# Editing a nanobody against a bacterial lumazine-binding protein

The target is a bacterial lumazine-binding protein: MTNDTLDIQRIRQTVQLYFDGMYRSDVEKLKKAFHPSAALMGYFSGNLTRLPLEKWLEMVAARPSPAKNGEEYNMSLVSMDLTETVAVVKVRDYYLGLWFTDYLSLLKIEDTWRIVNKIFHHEPKVKAL

The starting binder is a nanobody, numbered sequentially along its chain: QVQLVESGGGLVQAGGSLRLSCAASGFTNIPAIFWWYRQAPGKEREWVAAIITNDGYTWYADSVKGRFTISRDNAKNTVYLQMNSLKPEDTAVYYCNVYLFLRGGDVDMYWGQGTQVTVSA

Backbone model:
Amino acid sequence: MTNDTLDIQRIRQTVQLYFDGMYRSDVEKLKKAFHPSAALMGYFSGNLTRLPLEKWLEMVAARPSPAKNGEEYNMSLVSMDLTETVAVVKVRDYYLGLWFTDYLSLLKIEDTWRIVNKIFHHEPKVKAL
Amino acid sequence: QVQLVESGGGLVQAGGSLRLSCAASGFTNIPAIFWWYRQAPGKEREWVAAIITNDGYTWYADSVKGRFTISRDNAKNTVYLQMNSLKPEDTAVYYCNVYLFLRGGDVDMYWGQGTQVTVSA
């Protein structure tokens, strides 16, 4: 197995921890997916939002999960760009009634890949007409 | 300080209606997302309805779609939950929650103390 192939598999594992952590509000999986110094930034209806990881995890823990609220699982990796020890991953996820597009920045740290930054965009759920 | 006070809970027969209010104080003209949550005895808290105050977008959990309507009166800094066609499974303590979008991107979160809704068969 080449180093790139192993790195791709490990990045996908970290992204899966992120998806499972989001879908089930599993803070322990999210802590495994993210670097402790990570931050999340994006716009909620034009309102800049900046959350250090610790604050975001508190907010996730304070809410019921998508799974508990009966949402279908809709989270997928769209693209990955990998160079040596750095990567950017684009994902789409449905979370508590909203569609998000996330760009995740990852670093390789001691044979694991950790998300060090998330920037996001959300849209209203598009109704089929 | 920021406070959220829920009111309008009570006892109602199945098929009836109630209107909950969440009166917010301690801030004005700050963009926000208001959430209604509920927690039945012995169950975990669940999300019910949400509204983004600056653009008016609303969305609902599947269990209440078509029966519950969230709305706002920004002048009164108050959010409402109109609950129609109530069922015994809607029995719960209903909580208001707010995310405030502060200057610089910070987000503060506050909870109300809850109001009891009891739906008898």
């Amino acid at each position: 197995m080449t180093n790139d192939t192993l790195d791709i598999q490990r990045i996908r594992q970290t992204v899966q921890l992120y998806f499972d952590g989001m879908y089930r509000s599993d803070v322990e999986k999210l802590k495994k997916a993210f670097h402790p110094s990570a931050a999340l930034m994006g716009y909620f209806s034009g309102n800049l939002t900046r959350l250090p990881l610790e604050k975001w995890l508190e907010m996730v823990a304070a809410r019921p999960s998508p799974a508990k609220n009966g949402e279908e699982y809709n989270m997928s990796l769209v693209s990955m760009d990998l160079t040596e020890t750095v990567a950017v991953v684009k994902v789409r996820d449905y979370y508590l009634g909203l569609w998000f597009t996330d760009y995740l920045s990852l670093l390789k740290i001691e044979d694991t890949w950790r998300i060090v930054n998330k920037i996001f965009h959300h849209e209203p759920k598009v109704k089929a007409l | 300080q920021v406070q959220l006070v829920e009111s309008g809970g009570g006892l109602v027969q199945a098929g009836g209606s109630l209107r909950l209010s969440c009166a917010a104080s301690g801030f004005t003209n700050i963009p926000a997302i208001f959430w209604w949550y509920r927690q039945a005895p012995g169950k975990e808290r669940e999300w019910v309805a949400a509204i983004i105050t600056n653009d008016g977008y609303t969305w609902y959990a599947d269990s209440v779609k078509g029966r519950f309507t969230i709305s706002r009166d920004n002048a009164k800094n108050t959010v409402y939950l109109q609950m129609n066609s109530l069922k015994p499974e809607d029995t719960a303590v209903y909580y208001c929650n707010v995310y405030l979008f502060l200057r610089g991107g910070d987000v503060d979160m506050y909870w109300g103390q809850g109001t009891q809704v009891t739906v008898s068969a």

All structures and binding outcomes described here are computed predictions, not measurements.

## G105I

In the binder's CDR3, Gly105 shares a backbone hydrogen bond with target Arg50. How does G105I rate as a change to predicted binding?

Harmful, most likely. The mutant cannot be placed reliably on the target, so its contacts are unknown. A branched side chain may fit poorly where the two backbones meet.

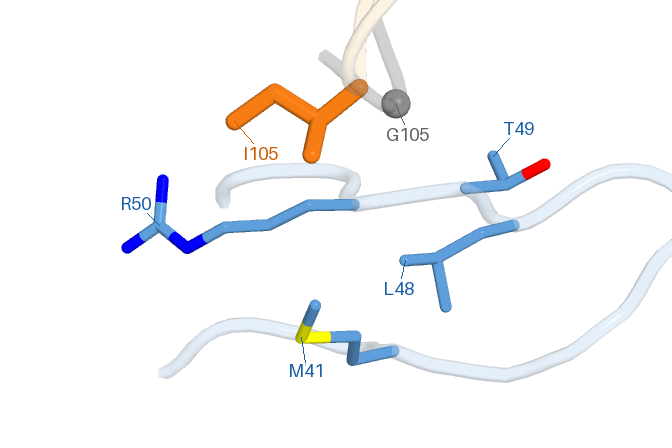
G105I beside target Leu48, Thr49 and Arg50, with the old residue gray, the new one orange and target residues blue. These views use one predicted model apiece and draw its polar contacts as dashes; a bond that most other predictions lack is treated as absent in the text.

## W59L

Binder Trp59, in CDR2, hydrogen-bonds to the backbone of target Leu96 and rests against Gly97 and Leu98. Would W59L strengthen the grip?

No, the predicted grip weakens, and no dependable binding arrangement emerges. Leucine is hydrophobic but lacks tryptophan's broad ring and NH donor, which this site probably needs.

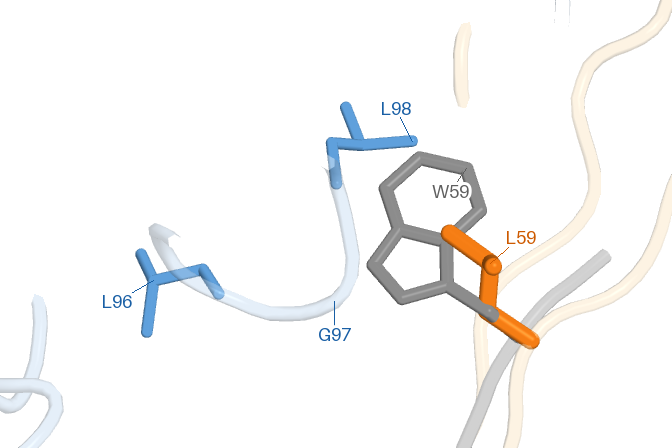
W59L beside target Leu96, Gly97 and Leu98.

## T58S

Binder Thr58, in CDR2, has no lasting contact with the target. Does the T58S mutant bind less well than the starting design?

No, it is predicted to bind better and becomes the current lead. Ser58 makes no steady contact either, but binder Pro31, Ile33 and Ile52 now reach target Leu129, Ser45 and Val126, respectively. The benefit seems indirect, perhaps because losing a methyl group lets CDR2 settle differently.

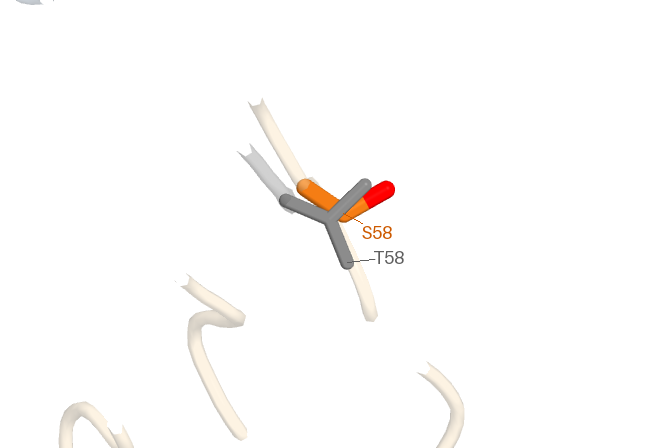
T58S, with no target residue near enough to draw.

## Y99V

Binder Tyr99, in CDR3, touches target Phe44 and Met59 and hydrogen-bonds to Arg63. Should we expect Y99V to leave binding intact, or change it?

Change it for the better, the prediction says, so Y99V joins T58S in the current lead. Valine keeps only the Met59 contact, and the packing gained with T58S disappears. However, binder Asn54 and Asp55 gain hydrogen bonds to target Asn47 and Ser45, respectively. A smaller residue may let the binder seat itself in a way that favors these bonds.

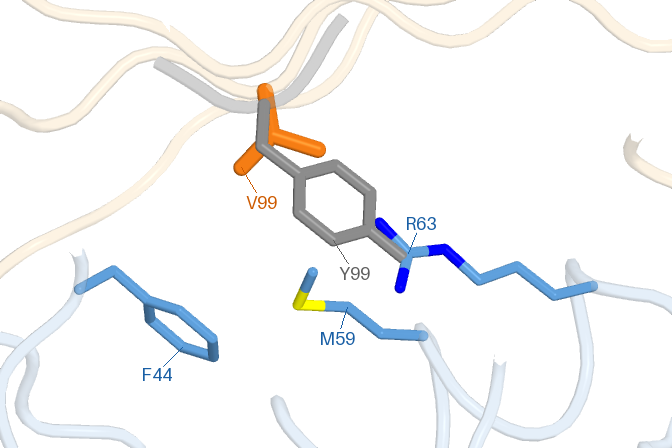
Y99V beside target Phe44, Met59 and Arg63.

## V99L

Binder Val99 lies against target Met59. Does V99L leave binding unchanged?

No, predicted binding goes down. Leucine touches target Phe44 as well as Met59, but binder Trp35 loses target Leu96, and binder Asn54 loses its bond to target Asn47. Like tyrosine, leucine may be too bulky for the best seating.

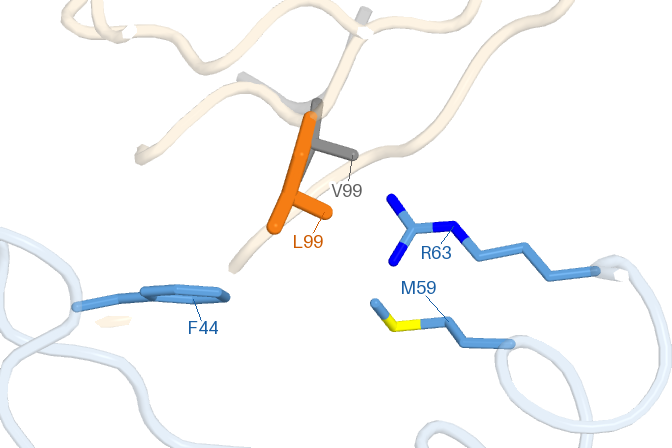
V99L beside target Phe44, Met59 and Arg63.

## P31Q

Binder Pro31, in CDR1, rests on target Asn47. How does P31Q rate for predicted binding?

Most likely harmful. Glutamine keeps that contact and adds a hydrogen bond to Asn47, while binder Trp111 reaches target Arg63. Yet binder Asn54 loses its own bond to Asn47, suggesting that one bond merely replaces another while proline's rigidity is given up.

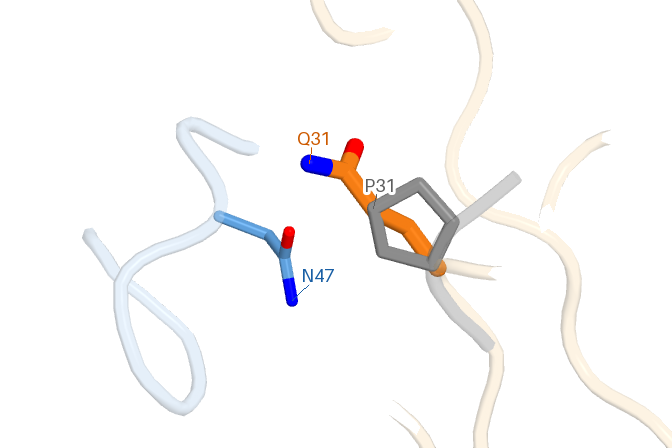
P31Q beside target Asn47.

## N54Y

Binder Asn54, in CDR2, hydrogen-bonds to target Asn47 and the backbone of Ser45. Would N54Y tighten the binder's hold?

No, the modelled hold loosens. Tyrosine lies against target Lys127 and Leu129 instead, and binder Asp55 also loses its bond to Ser45. Binder Pro31, Ile52 and Phe101 gain packing, which apparently cannot make up for the lost polar network.

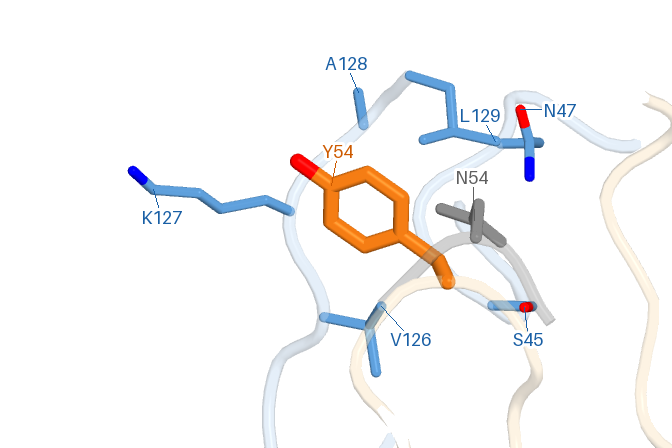
N54Y among target Ser45, Asn47, Lys127 and Leu129.

## G105R

In the current lead, binder Gly105 still bonds backbone to backbone with target Arg50. Does the G105R mutant bind less well?

Yes, far less well in the prediction. Arginine keeps the bond and lies along target Leu48, Thr49 and Arg50, but the CDR2 hydrogen bonds gained with Y99V vanish. Its bulk may shift the binder, and its positive charge may sit badly beside Arg50.

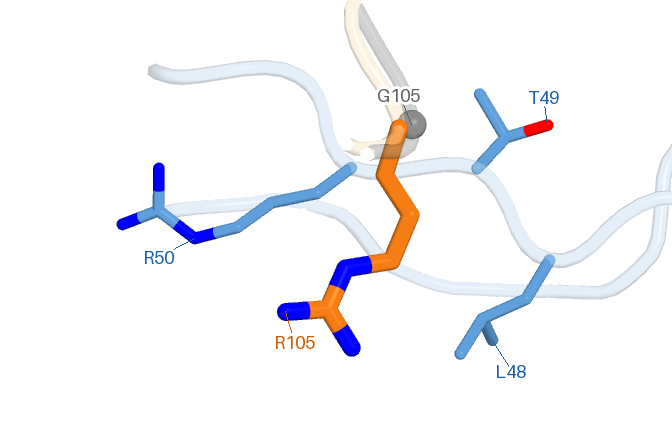
G105R beside target Leu48, Thr49 and Arg50.

## G105F

This edit puts an uncharged ring in place of binder Gly105, the backbone partner of target Arg50. Should we expect binding to stay intact, or change?

Expect a change for the worse. Phenylalanine makes the same contacts with the target strand as arginine and costs the same CDR2 bonds. That points to a problem with the side chain's bulk even without a charge.

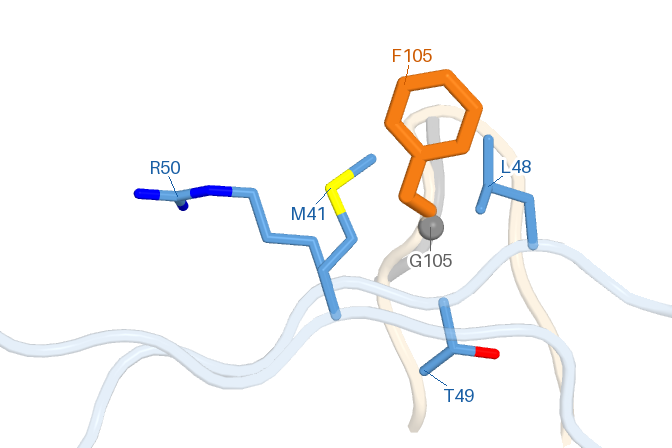
G105F beside target Met41, Leu48, Thr49 and Arg50.

## Y57F

Binder Tyr57, in CDR2, leans on target Pro124. Does Y57F leave binding unchanged?

No, predicted binding goes up, and the current lead becomes Y57F/T58S/Y99V. The ring now touches target Leu98 and His122 as well as Pro124, and binder Ile52 gains target Phe44. Without a hydroxyl that needs water or a bonding partner, the ring can probably nestle closer to this largely nonpolar patch.

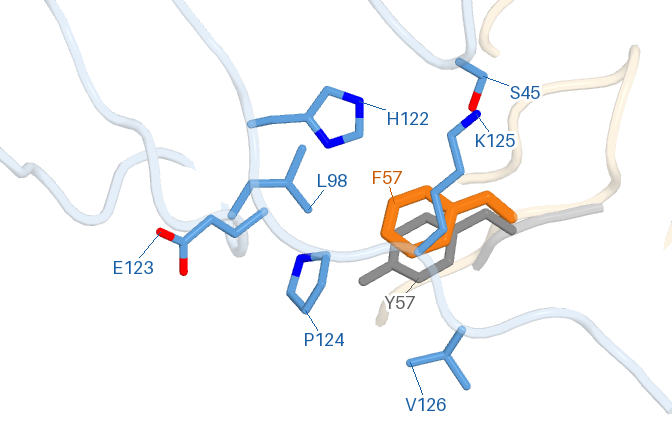
Y57F among target Leu98, His122 and Pro124.

## I52R

Binder Ile52, in CDR2, sits against target Phe44 and Ser45. How does I52R rate as a change to modelled binding?

Very harmful, most likely. Arginine leaves both partners for target Pro124. The Asn54 and Asp55 bonds the binder gained with Y99V break, and binder Phe57 loses target Leu98. A long, charged side chain seems to disrupt a compact hydrophobic contact that positions its neighbors.

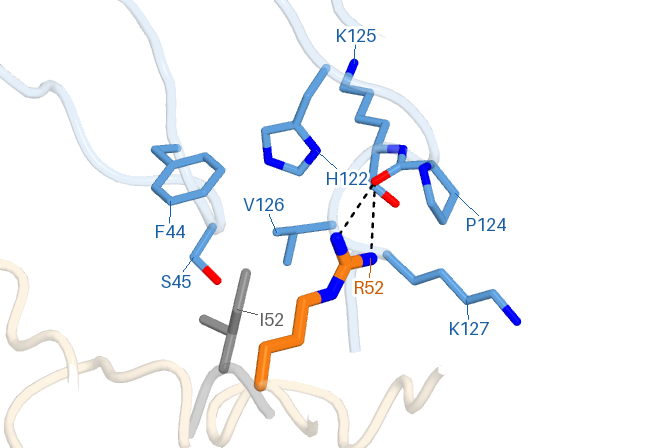
I52R among target Phe44, Ser45 and Pro124.

## G105D

Binder Gly105 bonds to the backbone of the target's positively charged Arg50. Would the negative charge of G105D strengthen the grip?

No, the predicted grip is much weaker. Aspartate only grazes Arg50, with no salt bridge or steady backbone bond. Binder Tyr37 replaces Trp35 against target Arg63, and binder Ile52 loses target Phe44. Opposite charges probably help little when the backbone fit is spoiled.

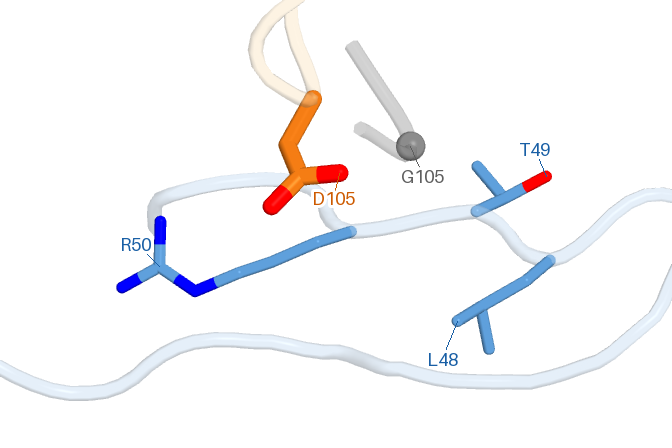
G105D beside target Leu48, Thr49 and Arg50.

## W59I

Binder Trp59 covers target Gly97 and Leu98 and bonds to the Leu96 backbone. Does the W59I mutant bind less well than the current lead?

Yes, it is predicted to bind far less well. Its placement is too uncertain to show contacts. As with leucine, the likely cause is the loss of a flat ring and its hydrogen bond.

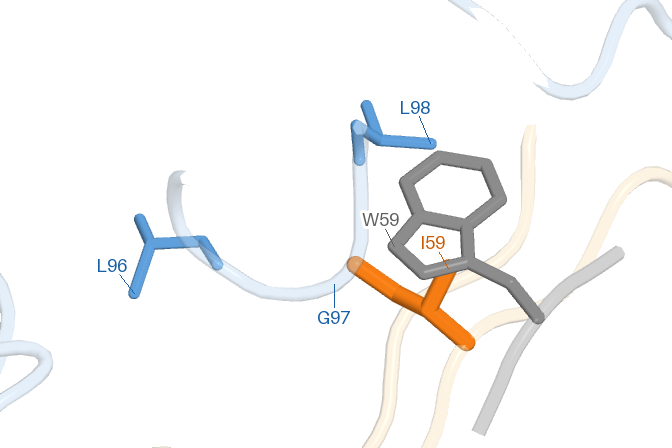
W59I beside target Leu96, Gly97 and Leu98.

## G105P

Flexible binder Gly105, bonded to the backbone of target Arg50, becomes rigid proline. Should we expect G105P to preserve binding, or alter it?

Alter it for the worse, by prediction. Proline keeps the bond and touches target Leu48 and Arg50, but binder Val107 loses its backbone bond to target Lys55. CDR3 may need glycine's freedom as well as its small size.

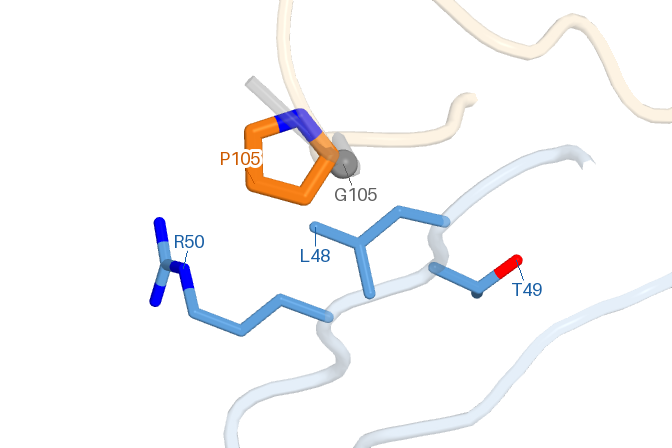
G105P beside target Leu48, Thr49 and Arg50.

## F101W

Binder Phe101, in CDR3, contacts target Phe44 and Asn47. Does F101W leave binding as it is?

No, computed binding drops. Tryptophan keeps both contacts and adds hydrogen bonds to target Thr49 and the Leu48 backbone. Elsewhere, binder Ile52 and Phe57 lose target Phe44 and His122, respectively, and binder Val107 loses its bond to target Lys55. The larger ring seems to gain locally at the expense of the wider fit.

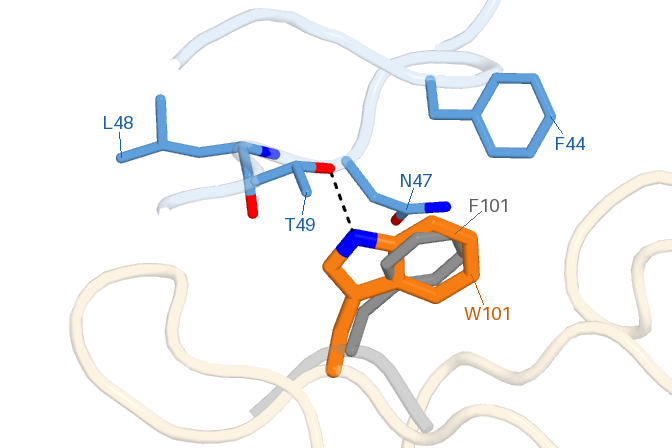
F101W beside target Phe44, Asn47, Leu48 and Thr49.

## Y57F/T58S/Y99V

The best design overall carries Y57F/T58S/Y99V. Its interface is modelled with confidence, and it is predicted to bind far better than the start.

Its sequence is: QVQLVESGGGLVQAGGSLRLSCAASGFTNIPAIFWWYRQAPGKEREWVAAIITNDGFSWYADSVKGRFTISRDNAKNTVYLQMNSLKPEDTAVYYCNVVLFLRGGDVDMYWGQGTQVTVSA

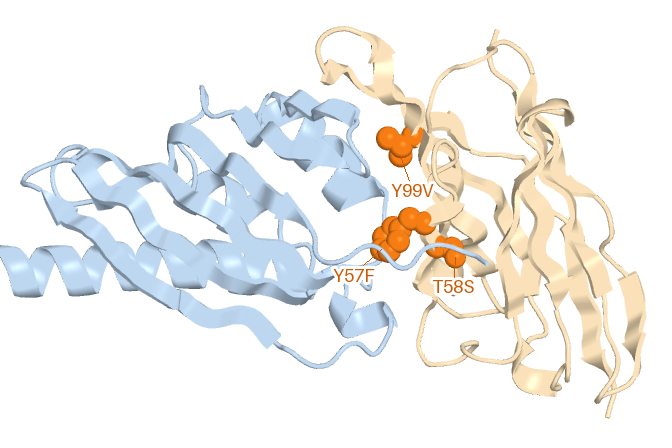
The final complex, with the target pale blue, the binder pale orange and the Y57F/T58S/Y99V side chains as orange spheres.

## What this target wants

In the binder's CDR2, the predictions favor Trp59 against target Leu96 to Leu98, a ring without a hydroxyl at 57 against target Leu98, His122 and Pro124, and hydrophobic Ile52 against target Phe44. Polar Asn54 and Asp55 on the binder supply hydrogen bonds around target Ser45 and Asn47. Serine is preferred to threonine at binder position 58, and proline to glutamine at 31 in CDR1.

In CDR3, they favor small, nonpolar Val99 against target Met59, phenylalanine at 101, and glycine at 105 beside the target's Arg50 backbone. Binder Asp106 and Glu44 form salt bridges with target Arg50 and Lys68, respectively, and binder Trp47 engages target Asn69, Glu71, Leu96 and Gly97, although no mutant tests these positions.

The predictions argue against aliphatic replacements for binder Trp59, arginine at 52, extra bulk at 54, 99 or 101, and every side chain tried at 105. They tend to favor keeping the existing CDR2 network intact over adding local contacts that disturb it.